# Substitutions in a minibinder against a Roadblock/LAMTOR2 domain

A surface that mixes hydrocarbon side chains with hydroxyl and charged groups poses a double problem: a binder must cover the nonpolar parts without depriving polar groups of hydrogen-bond partners. Here that surface is formed by a helix and neighboring strands of a Roadblock/LAMTOR2 domain-containing protein from an unclassified Amoebophrya. The binder has 84 residues and approaches mainly through its second and third helices.

Target sequence: MAGGQTSDVESILKAYQTEYPTVIGYVLMNADGIPCKWDADHVSYDRAVMVSALMMDYVQNCKKSLRELIPGPESELQNVRLRTTDGVELVAISANEYTLVTMQNCTGMPWDFGEQEGGGGGAAPAEGGGS

Starting binder: GPEEEAEAFIEAVEEKLRERGADPGMIRFARRALRAILRSEDEDDMELHLWLFYALFRIMGAPMPFSREEMRRVIRELRRRRRQ

The two are predicted to dock like this:
């Protein structure tokens, strides 16, 4: 049976990647931390499972900590953002039944990855010609 | 017809986003995503599609053009009329 009906979630995520090519991966998981959809071209199933388990646990701990640090109904966690030394940003947003994790290349593309013109890491020596 | 009504709704969303200063990429994303949502034959997936739509707007820091309840209501009505 063609599973094209479930591809609407993939269509939405792919449309997002099309408009924001810095998004280099994603994992969507259910409330139990089980991956439902992931960017299979760039994220293996084993990696999707690991991302899901670790990020779900991290998000839950962040919610708990935030309630203690900033009590009140106006201080609910919206999302969490983690940036690695490799310049990748993991953004997780969790609500009710789902958690979405996106992986973004936030280096500003300083080395012309894929021939895009980034404002990137070589800018200092070439600012106005004189970065 | 229902296709024209779906497109009119998408245009209203795009205009609201434009009024709120959304970048062009977010507007194009919204158009493509809503087309997929409105043309889906599977009513059971609507809540997941809406959740995902809002989640991506939140990741980008963009305000939604309409409330989730209004979006749900319009999408349900448009899907229902398409089936008639």
């Amino acid at each position: 049976m063609a599973g094209g009906q479930t591809s609407d979630v993939e269509s939405i995520l792919k449309a997002y990647q099309t408009e924001y090519p810095t998004v280099i991966g994603y994992v969507l998981m259910n409330a139990d931390g089980i991956p439902c959809k992931w960017d299979a071209d760039h994220v293996s199933y084993d990696r999707a499972v690991m991302v899901s388990a670790l990020m779900m646990d991290y998000v839950q701990n962040c919610k708990k900590s935030l309630r203690e640090l900033i009590p009140g109904p106006e201080s609910e966690l919206q999302n969490v953002r983690l940036r690695t030394t490799d310049g990748v940003e993991l953004v997780a947003i969790s609500a009710n039944e789902y958690t979405l994790v996106t992986m973004q290349n936030c280096t500003g593309m300083p080395w012309d990855f894929g021939e895009q013109e980034g404002g990137g890491g070589g800018a200092a020596p070439a600012e106005g010609g004189g970065s | 017809g229902p296709e024209e009504e779906a497109e009119a709704f998408i245009e209203a969303v795009e205009e609201k986003l434009r009024e709120r200063g959304a970048d062009p990429g977010m507007i194009r994303f919204a158009r493509r995503a809503l087309r997929a949502i409105l043309r889906s034959e599977d009513e059971d997936d609507m809540e997941l599609h809406l959740w995902l739509f809002y989640a991506l707007f939140r990741i980008m820091g963009a305000p939604m053009p309409f409330s989730r309840e209004e979006m749900r209501r319009v999408i349900r009505e448009l899907r229902r009329r398409r089936r008639q």

All structures and binding effects described here are predicted by computation, and none is an experimental finding. Each step alters the binder and compares the variant with the parent sequence, the best design up to that point.

## Step 1: L52Y

Binder Leu52, in helix 3, lies against target Val9, Ile12, Leu13 and Leu100. With L52Y, the binder is predicted to hold the target more loosely than the parent sequence does, and the substitution is dropped.

The binder adopts a different pose, with Tyr52 against target Val91, Ile93, Leu100 and Thr102, hydrogen bonding to the strand backbone and the Thr102 side chain. A large ring with a polar tip probably does not fit leucine's nonpolar niche.

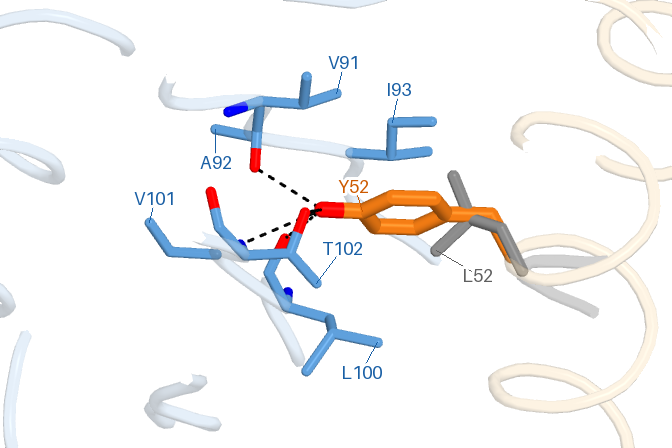
L52Y near target Val91, Ile93, Leu100 and Thr102, with the parent binder laid onto the variant's pose, the old side chain gray, the new one orange and target residues blue. Here and below, any dashes link polar atoms that lie close in one sampled model; the text counts only contacts that most of the models share.

## Step 2: W51F+I59V

In binder helix 3, Trp51 covers target Leu28, Ala95, Tyr98, Thr99 and Leu100. Ile59 contacts target Val91, Ile93 and Leu100 and makes a backbone hydrogen bond to Arg81. For the W51F+I59V variant, predicted affinity falls relative to the parent sequence, which is retained.

Phe51 trades target Leu28 for Ser94, while Val59 keeps the hydrogen bond but no longer reaches Leu100. Both side chains shrink, so thinner packing is a plausible cause, though neither can be blamed individually.

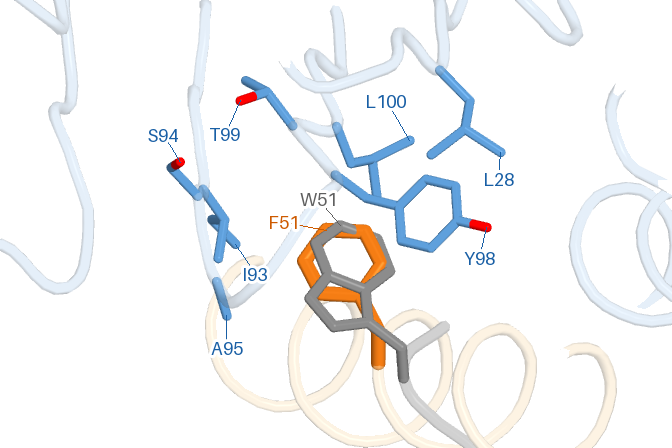
W51F among target Leu28, Ser94, Ala95, Tyr98 and Leu100.

## Step 3: H49Q+W51F

Binder His49, in helix 3, touches target Asp8 and Ile12, while Trp51 occupies the strand patch around target Tyr98. Given H49Q+W51F, predicted binding rises, and the variant becomes the parent sequence.

Gln49 touches only Ile12. Phe51 keeps all of tryptophan's partners and adds target Ile93, and binder Leu48 gains target Leu28. A smaller ring may let the helix settle more closely against the strands, but W51F appears in both a loss and a gain, so the credit belongs to the pair.

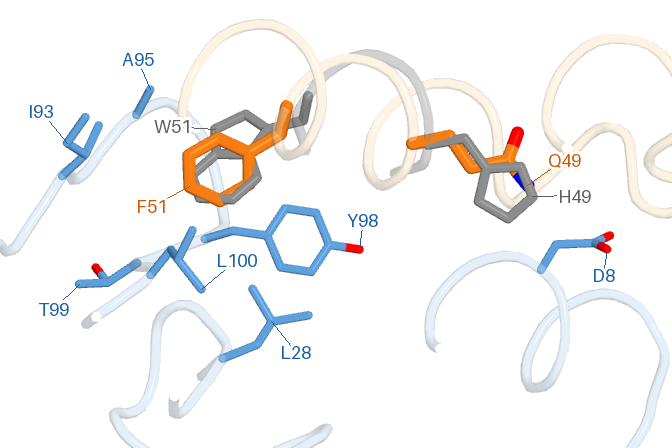
H49Q+W51F with target Asp8, Leu28, Ile93, Tyr98 and Leu100.

## Step 4: A36V

Binder Ala36, in helix 2, only grazes target Asp8 and Ile12. The A36V variant is modelled as a tighter binder than the parent sequence and replaces it.

Val36 rests on Asp8, Ser11 and Ile12 of the target helix. Its two additional methyl groups probably fill space that alanine leaves empty.

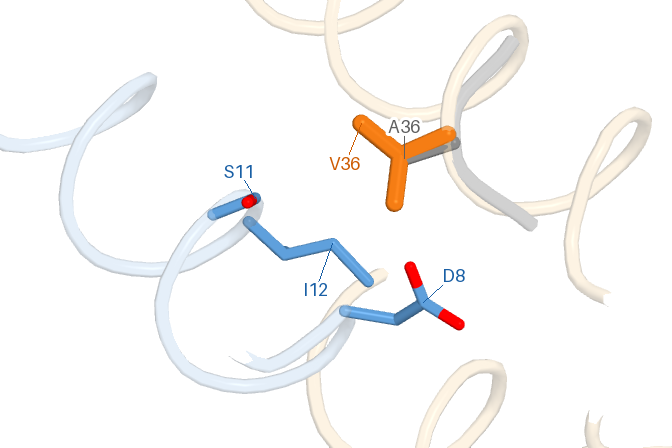
A36V against target Asp8, Ser11 and Ile12.

## Step 5: S40R

Binder Ser40, in the loop after helix 2, hydrogen bonds to target Asp8. For the S40R variant, predicted affinity falls sharply, and the substitution is discarded.

No reliable pose emerges, so contacts cannot explain the result. Arginine might seem a natural partner for aspartate, but it may be too long for a position already within serine's reach of the target.

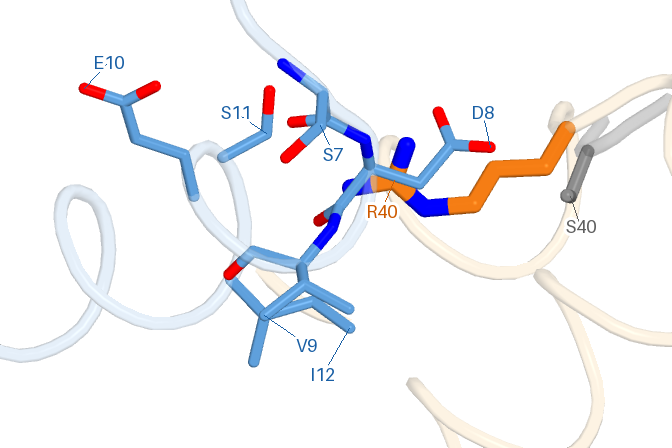
S40R near target Ser7, Asp8 and Ser11, with the variant laid onto the parent's pose.

## Step 6: G25R

Binder Gly25, in helix 2, makes only glancing contact with target Glu19 and Tyr20. Given G25R, computed binding stays about level, and the parent sequence stands.

Arg25 lies against both residues without forming a salt bridge, while binder Asp23 loses its hydrogen bond to target Tyr20. Gain and loss may cancel at this edge of the interface.

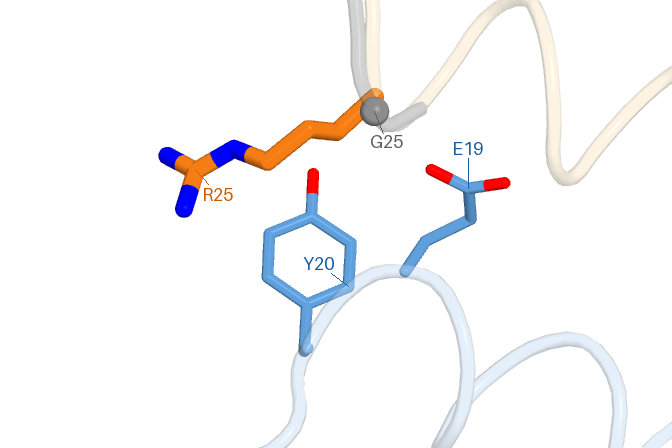
G25R beside target Glu19 and Tyr20.

## Step 7: F51Y+I59L

Binder Phe51 contacts target Leu28, Ala95, Tyr98, Thr99 and Leu100, and Ile59 sits on target Val91 and Ile93 with its backbone bonded to Arg81. F51Y+I59L gives a much looser predicted binder than the parent sequence and is rejected.

Tyr51 hydrogen bonds to the backbone of target Ile93 and Tyr98 but packs only against Ala95 and Tyr98. Leu59 keeps its nonpolar partners and loses the Arg81 bond. The new hydrogen bonds apparently fail to repay these losses, although the two effects cannot be separated.

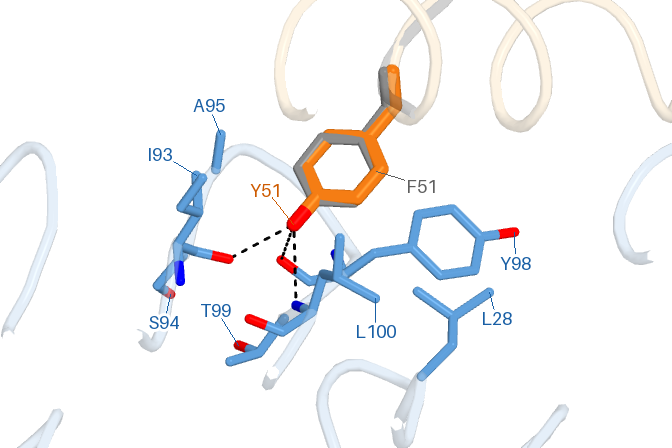
F51Y with target Leu28, Ile93, Ala95, Tyr98 and Leu100.

## Step 8: L52R

Binder Leu52 now touches target Val9, Leu13 and Leu100. For the L52R variant, modelled affinity falls far below that of the parent sequence, so leucine stays.

The pose changes, placing Arg52 on target Val91, Ile93, Leu100 and Thr102. It hydrogen bonds to Thr102 but lies near the like charge of target Arg81. As with tyrosine, the original niche seems unable to house a larger, more polar side chain.

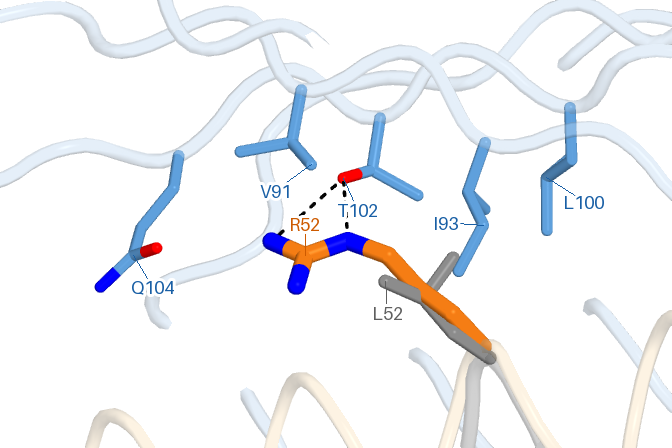
L52R near target Val91, Ile93, Leu100 and Thr102, with the parent binder laid onto the variant's pose.

## Step 9: S40N

Binder Ser40 supplies the loop's hydrogen bond to target Asp8. With S40N, predicted binding is essentially unchanged, and the substitution is not kept.

Asn40 makes no persistent target contact, but binder Gln49 now hydrogen bonds to Asp8, which may compensate. This suggests that the failure of S40R involves more than losing serine's bond.

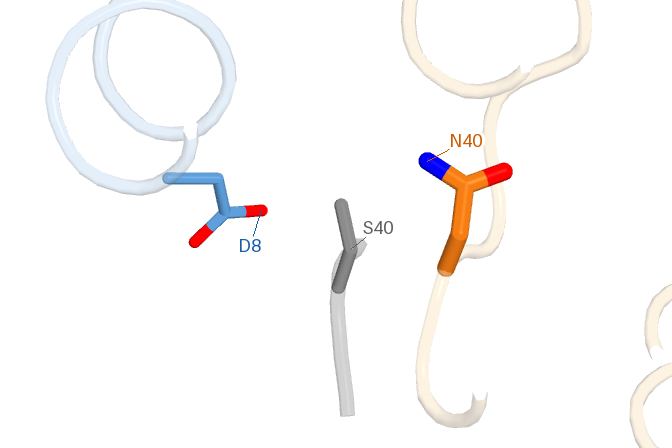
S40N near target Asp8.

## Step 10: L48V

Binder Leu48, in helix 3, touches target Val9, Leu28 and Tyr98. The L48V variant is expected to bind about as tightly as the parent sequence, which remains in place.

Val48 keeps Val9 and Tyr98 but falls short of Leu28, so that contact probably contributes little from this position.

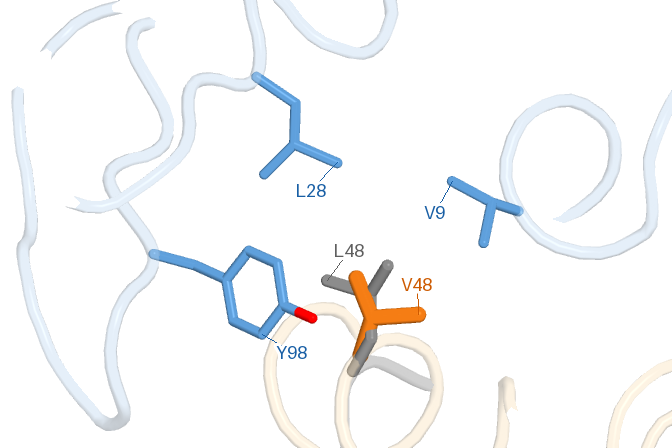
L48V with target Val9, Leu28 and Tyr98.

## Step 11: I59A

Binder Ile59 combines packing on target Val91 and Ile93 with a backbone hydrogen bond to Arg81. For the I59A variant, predicted affinity falls, and isoleucine is retained.

Ala59 preserves the hydrogen bond but loses both nonpolar contacts. Because this substitution is made alone, it offers the clearest evidence that the side chain's coverage of the strands matters.

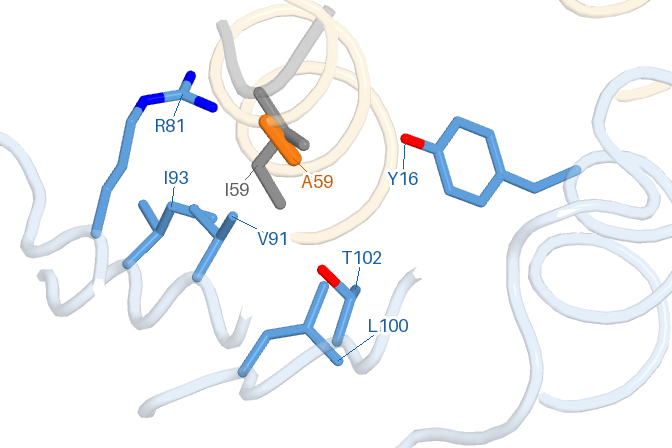
I59A with target Arg81, Val91, Ile93 and Leu100.

## Step 12: R32F+L48F

Binder Arg32, in helix 2, lies on target Ala15 and forms a salt bridge with Glu19, while Leu48 meets target Val9, Leu28 and Tyr98. Given R32F+L48F, computed binding drops steeply, and neither substitution is kept.

Phe32 touches target Ser11 and Ala15 but cannot form the salt bridge, and Phe48 keeps leucine's partners. Binder Ile37 loses target Ile12, and Phe51 loses target Leu100. The missing charge pair, crowding by the rings, or both could be responsible.

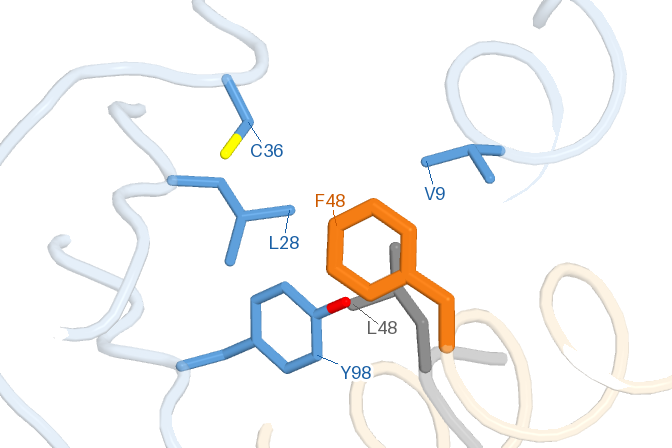
L48F with target Val9, Leu28, Cys36 and Tyr98.

## Step 13: M60N

Binder Met60, in helix 3, rests against target Tyr16 and Tyr20. M60N yields a tighter predicted binder, which becomes the parent sequence.

Asn60 both touches Tyr16 and hydrogen bonds to it. Binder Met26 also gains contact with Tyr16, and Ile59 with target Leu100. A short amide probably satisfies the tyrosine's hydroxyl while leaving its neighbors room to pack.

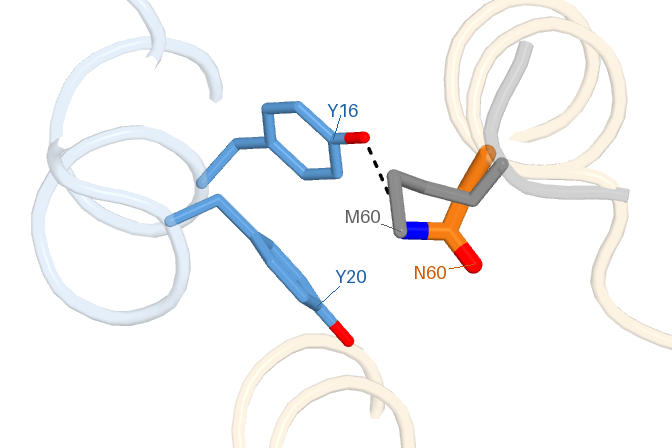
M60N beside target Tyr16 and Tyr20.

## Step 14: L52R

In the Asn60 background, binder Leu52 contacts target Val9 and Leu100. For the L52R variant, predicted affinity falls greatly relative to the parent sequence, and the substitution is set aside.

The binder again changes pose, with Arg52 on target Val91, Ile93 and Thr102 and hydrogen bonded to Thr102 and Gln104. No close approach to target Arg81 appears this time, so a poor fit in leucine's niche explains both arginine results better than repulsion does.

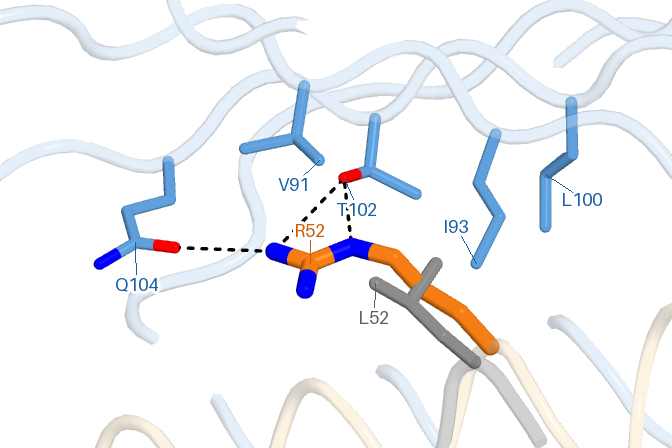
L52R near target Val91, Ile93, Thr102 and Gln104, with the parent binder laid onto the variant's pose.

## Step 15: G25S

Binder Gly25 just brushes target Glu19 and Tyr20. Given G25S, modelled binding stays roughly level, and glycine remains.

Ser25 touches Tyr20, and binder Asn60 gains a hydrogen bond to the same residue. As with arginine, added contact at this rim seems to be worth little.

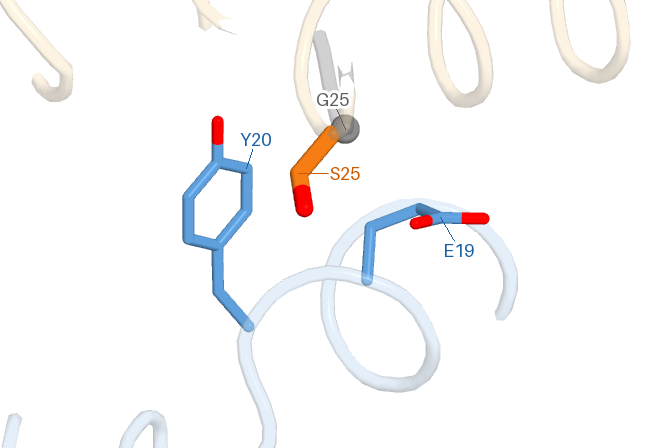
G25S beside target Glu19 and Tyr20.

## Step 16: L48I

Binder Leu48 lies among target Val9, Leu28 and Tyr98. The L48I variant is predicted to bind about as tightly as the parent sequence and is not adopted.

Ile48 keeps the same partners. Together with L48V, this suggests a need for aliphatic character more than for an exact shape.

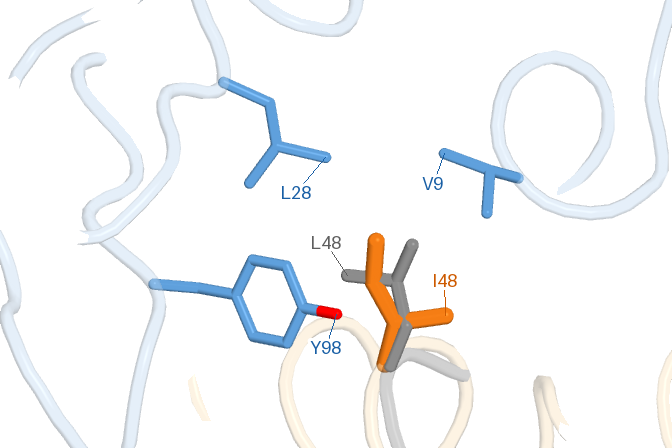
L48I with target Val9, Leu28 and Tyr98.

## Step 17: G25N+N60L

Binder Gly25 skims target Glu19 and Tyr20, and Asn60 hydrogen bonds to and packs against target Tyr16. For the G25N+N60L variant, computed affinity falls, so the parent sequence is kept.

Asn25 touches Tyr20 and bonds to the Glu19 backbone. Leu60 contacts both tyrosines without a hydrogen bond, while binder Met26 loses its packing on them and Ile59 loses target Leu100. Since position 25 tolerates other residues, N60L is the likelier cause, though it is not tested alone.

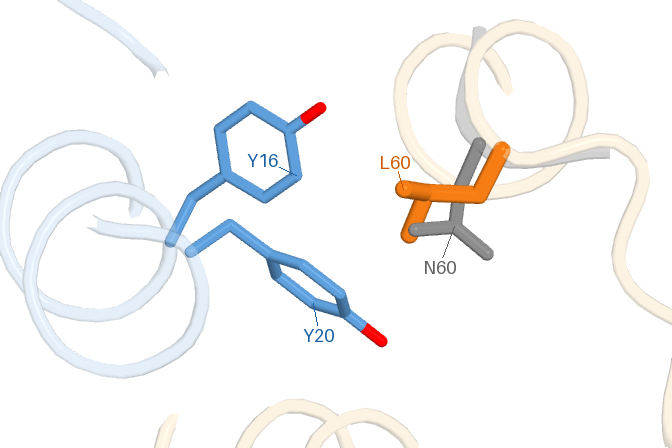
N60L beside target Tyr16 and Tyr20.

## Step 18: V36S

Binder Val36 covers target Asp8, Ser11 and Ile12. Given V36S, predicted binding drops dramatically, and valine is retained.

The binder takes a different pose in which Ser36 meets target Gln78. Alanine supports the original pose despite its small size, so serine's polarity next to Ile12 probably adds to the cost of lost bulk.

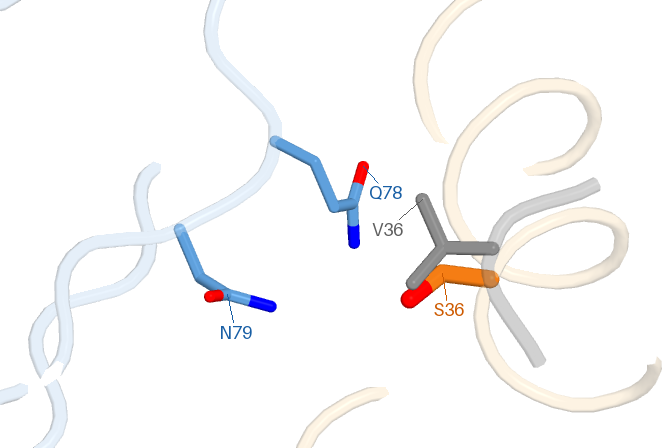
V36S near target Gln78 and Asn79, with the parent binder laid onto the variant's pose.

## The design with A36V+H49Q+W51F+M60N

The best design is the one reached in step 13. It is predicted to bind far better than the starting binder, and its interface is modelled with confidence.

Final binder: GPEEEAEAFIEAVEEKLRERGADPGMIRFARRALRVILRSEDEDDMELQLFLFYALFRINGAPMPFSREEMRRVIRELRRRRRQ

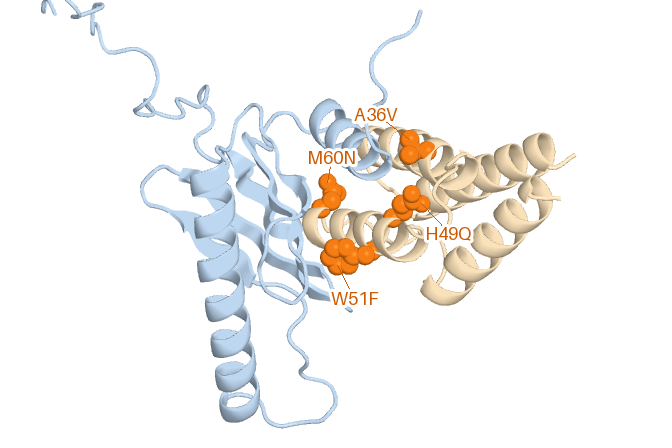
The final complex, with the target pale blue, the binder pale orange and the side chains that differ from the start as orange spheres.

The predictions favor a closely fitted nonpolar core. Binder position 52 calls for leucine near target Val9 and Leu100, position 36 for valine against target Ile12, and position 59 for isoleucine over target Val91 and Ile93. Phenylalanine suits position 51 on the patch around target Tyr98, with its benefit seen only alongside Gln49. Position 48 accepts leucine, isoleucine or valine. Binder Phe29, Ala33, Ile37, Ala55 and Leu56 complete the core but are untested.

Around this core, the predictions favor short polar side chains: asparagine at binder position 60 for target Tyr16, and serine or asparagine at position 40 near target Asp8. Binder Arg28 pairs with target Glu19 in the final model, and position 25 tolerates glycine, serine or arginine.

They disfavor tyrosine or arginine at binder position 52, serine at 36, arginine at 40 and alanine at 59, as well as the combinations W51F+I59V, F51Y+I59L, R32F+L48F and G25N+N60L. On this target, a new hydrogen bond is predicted to help only where the surrounding nonpolar packing survives.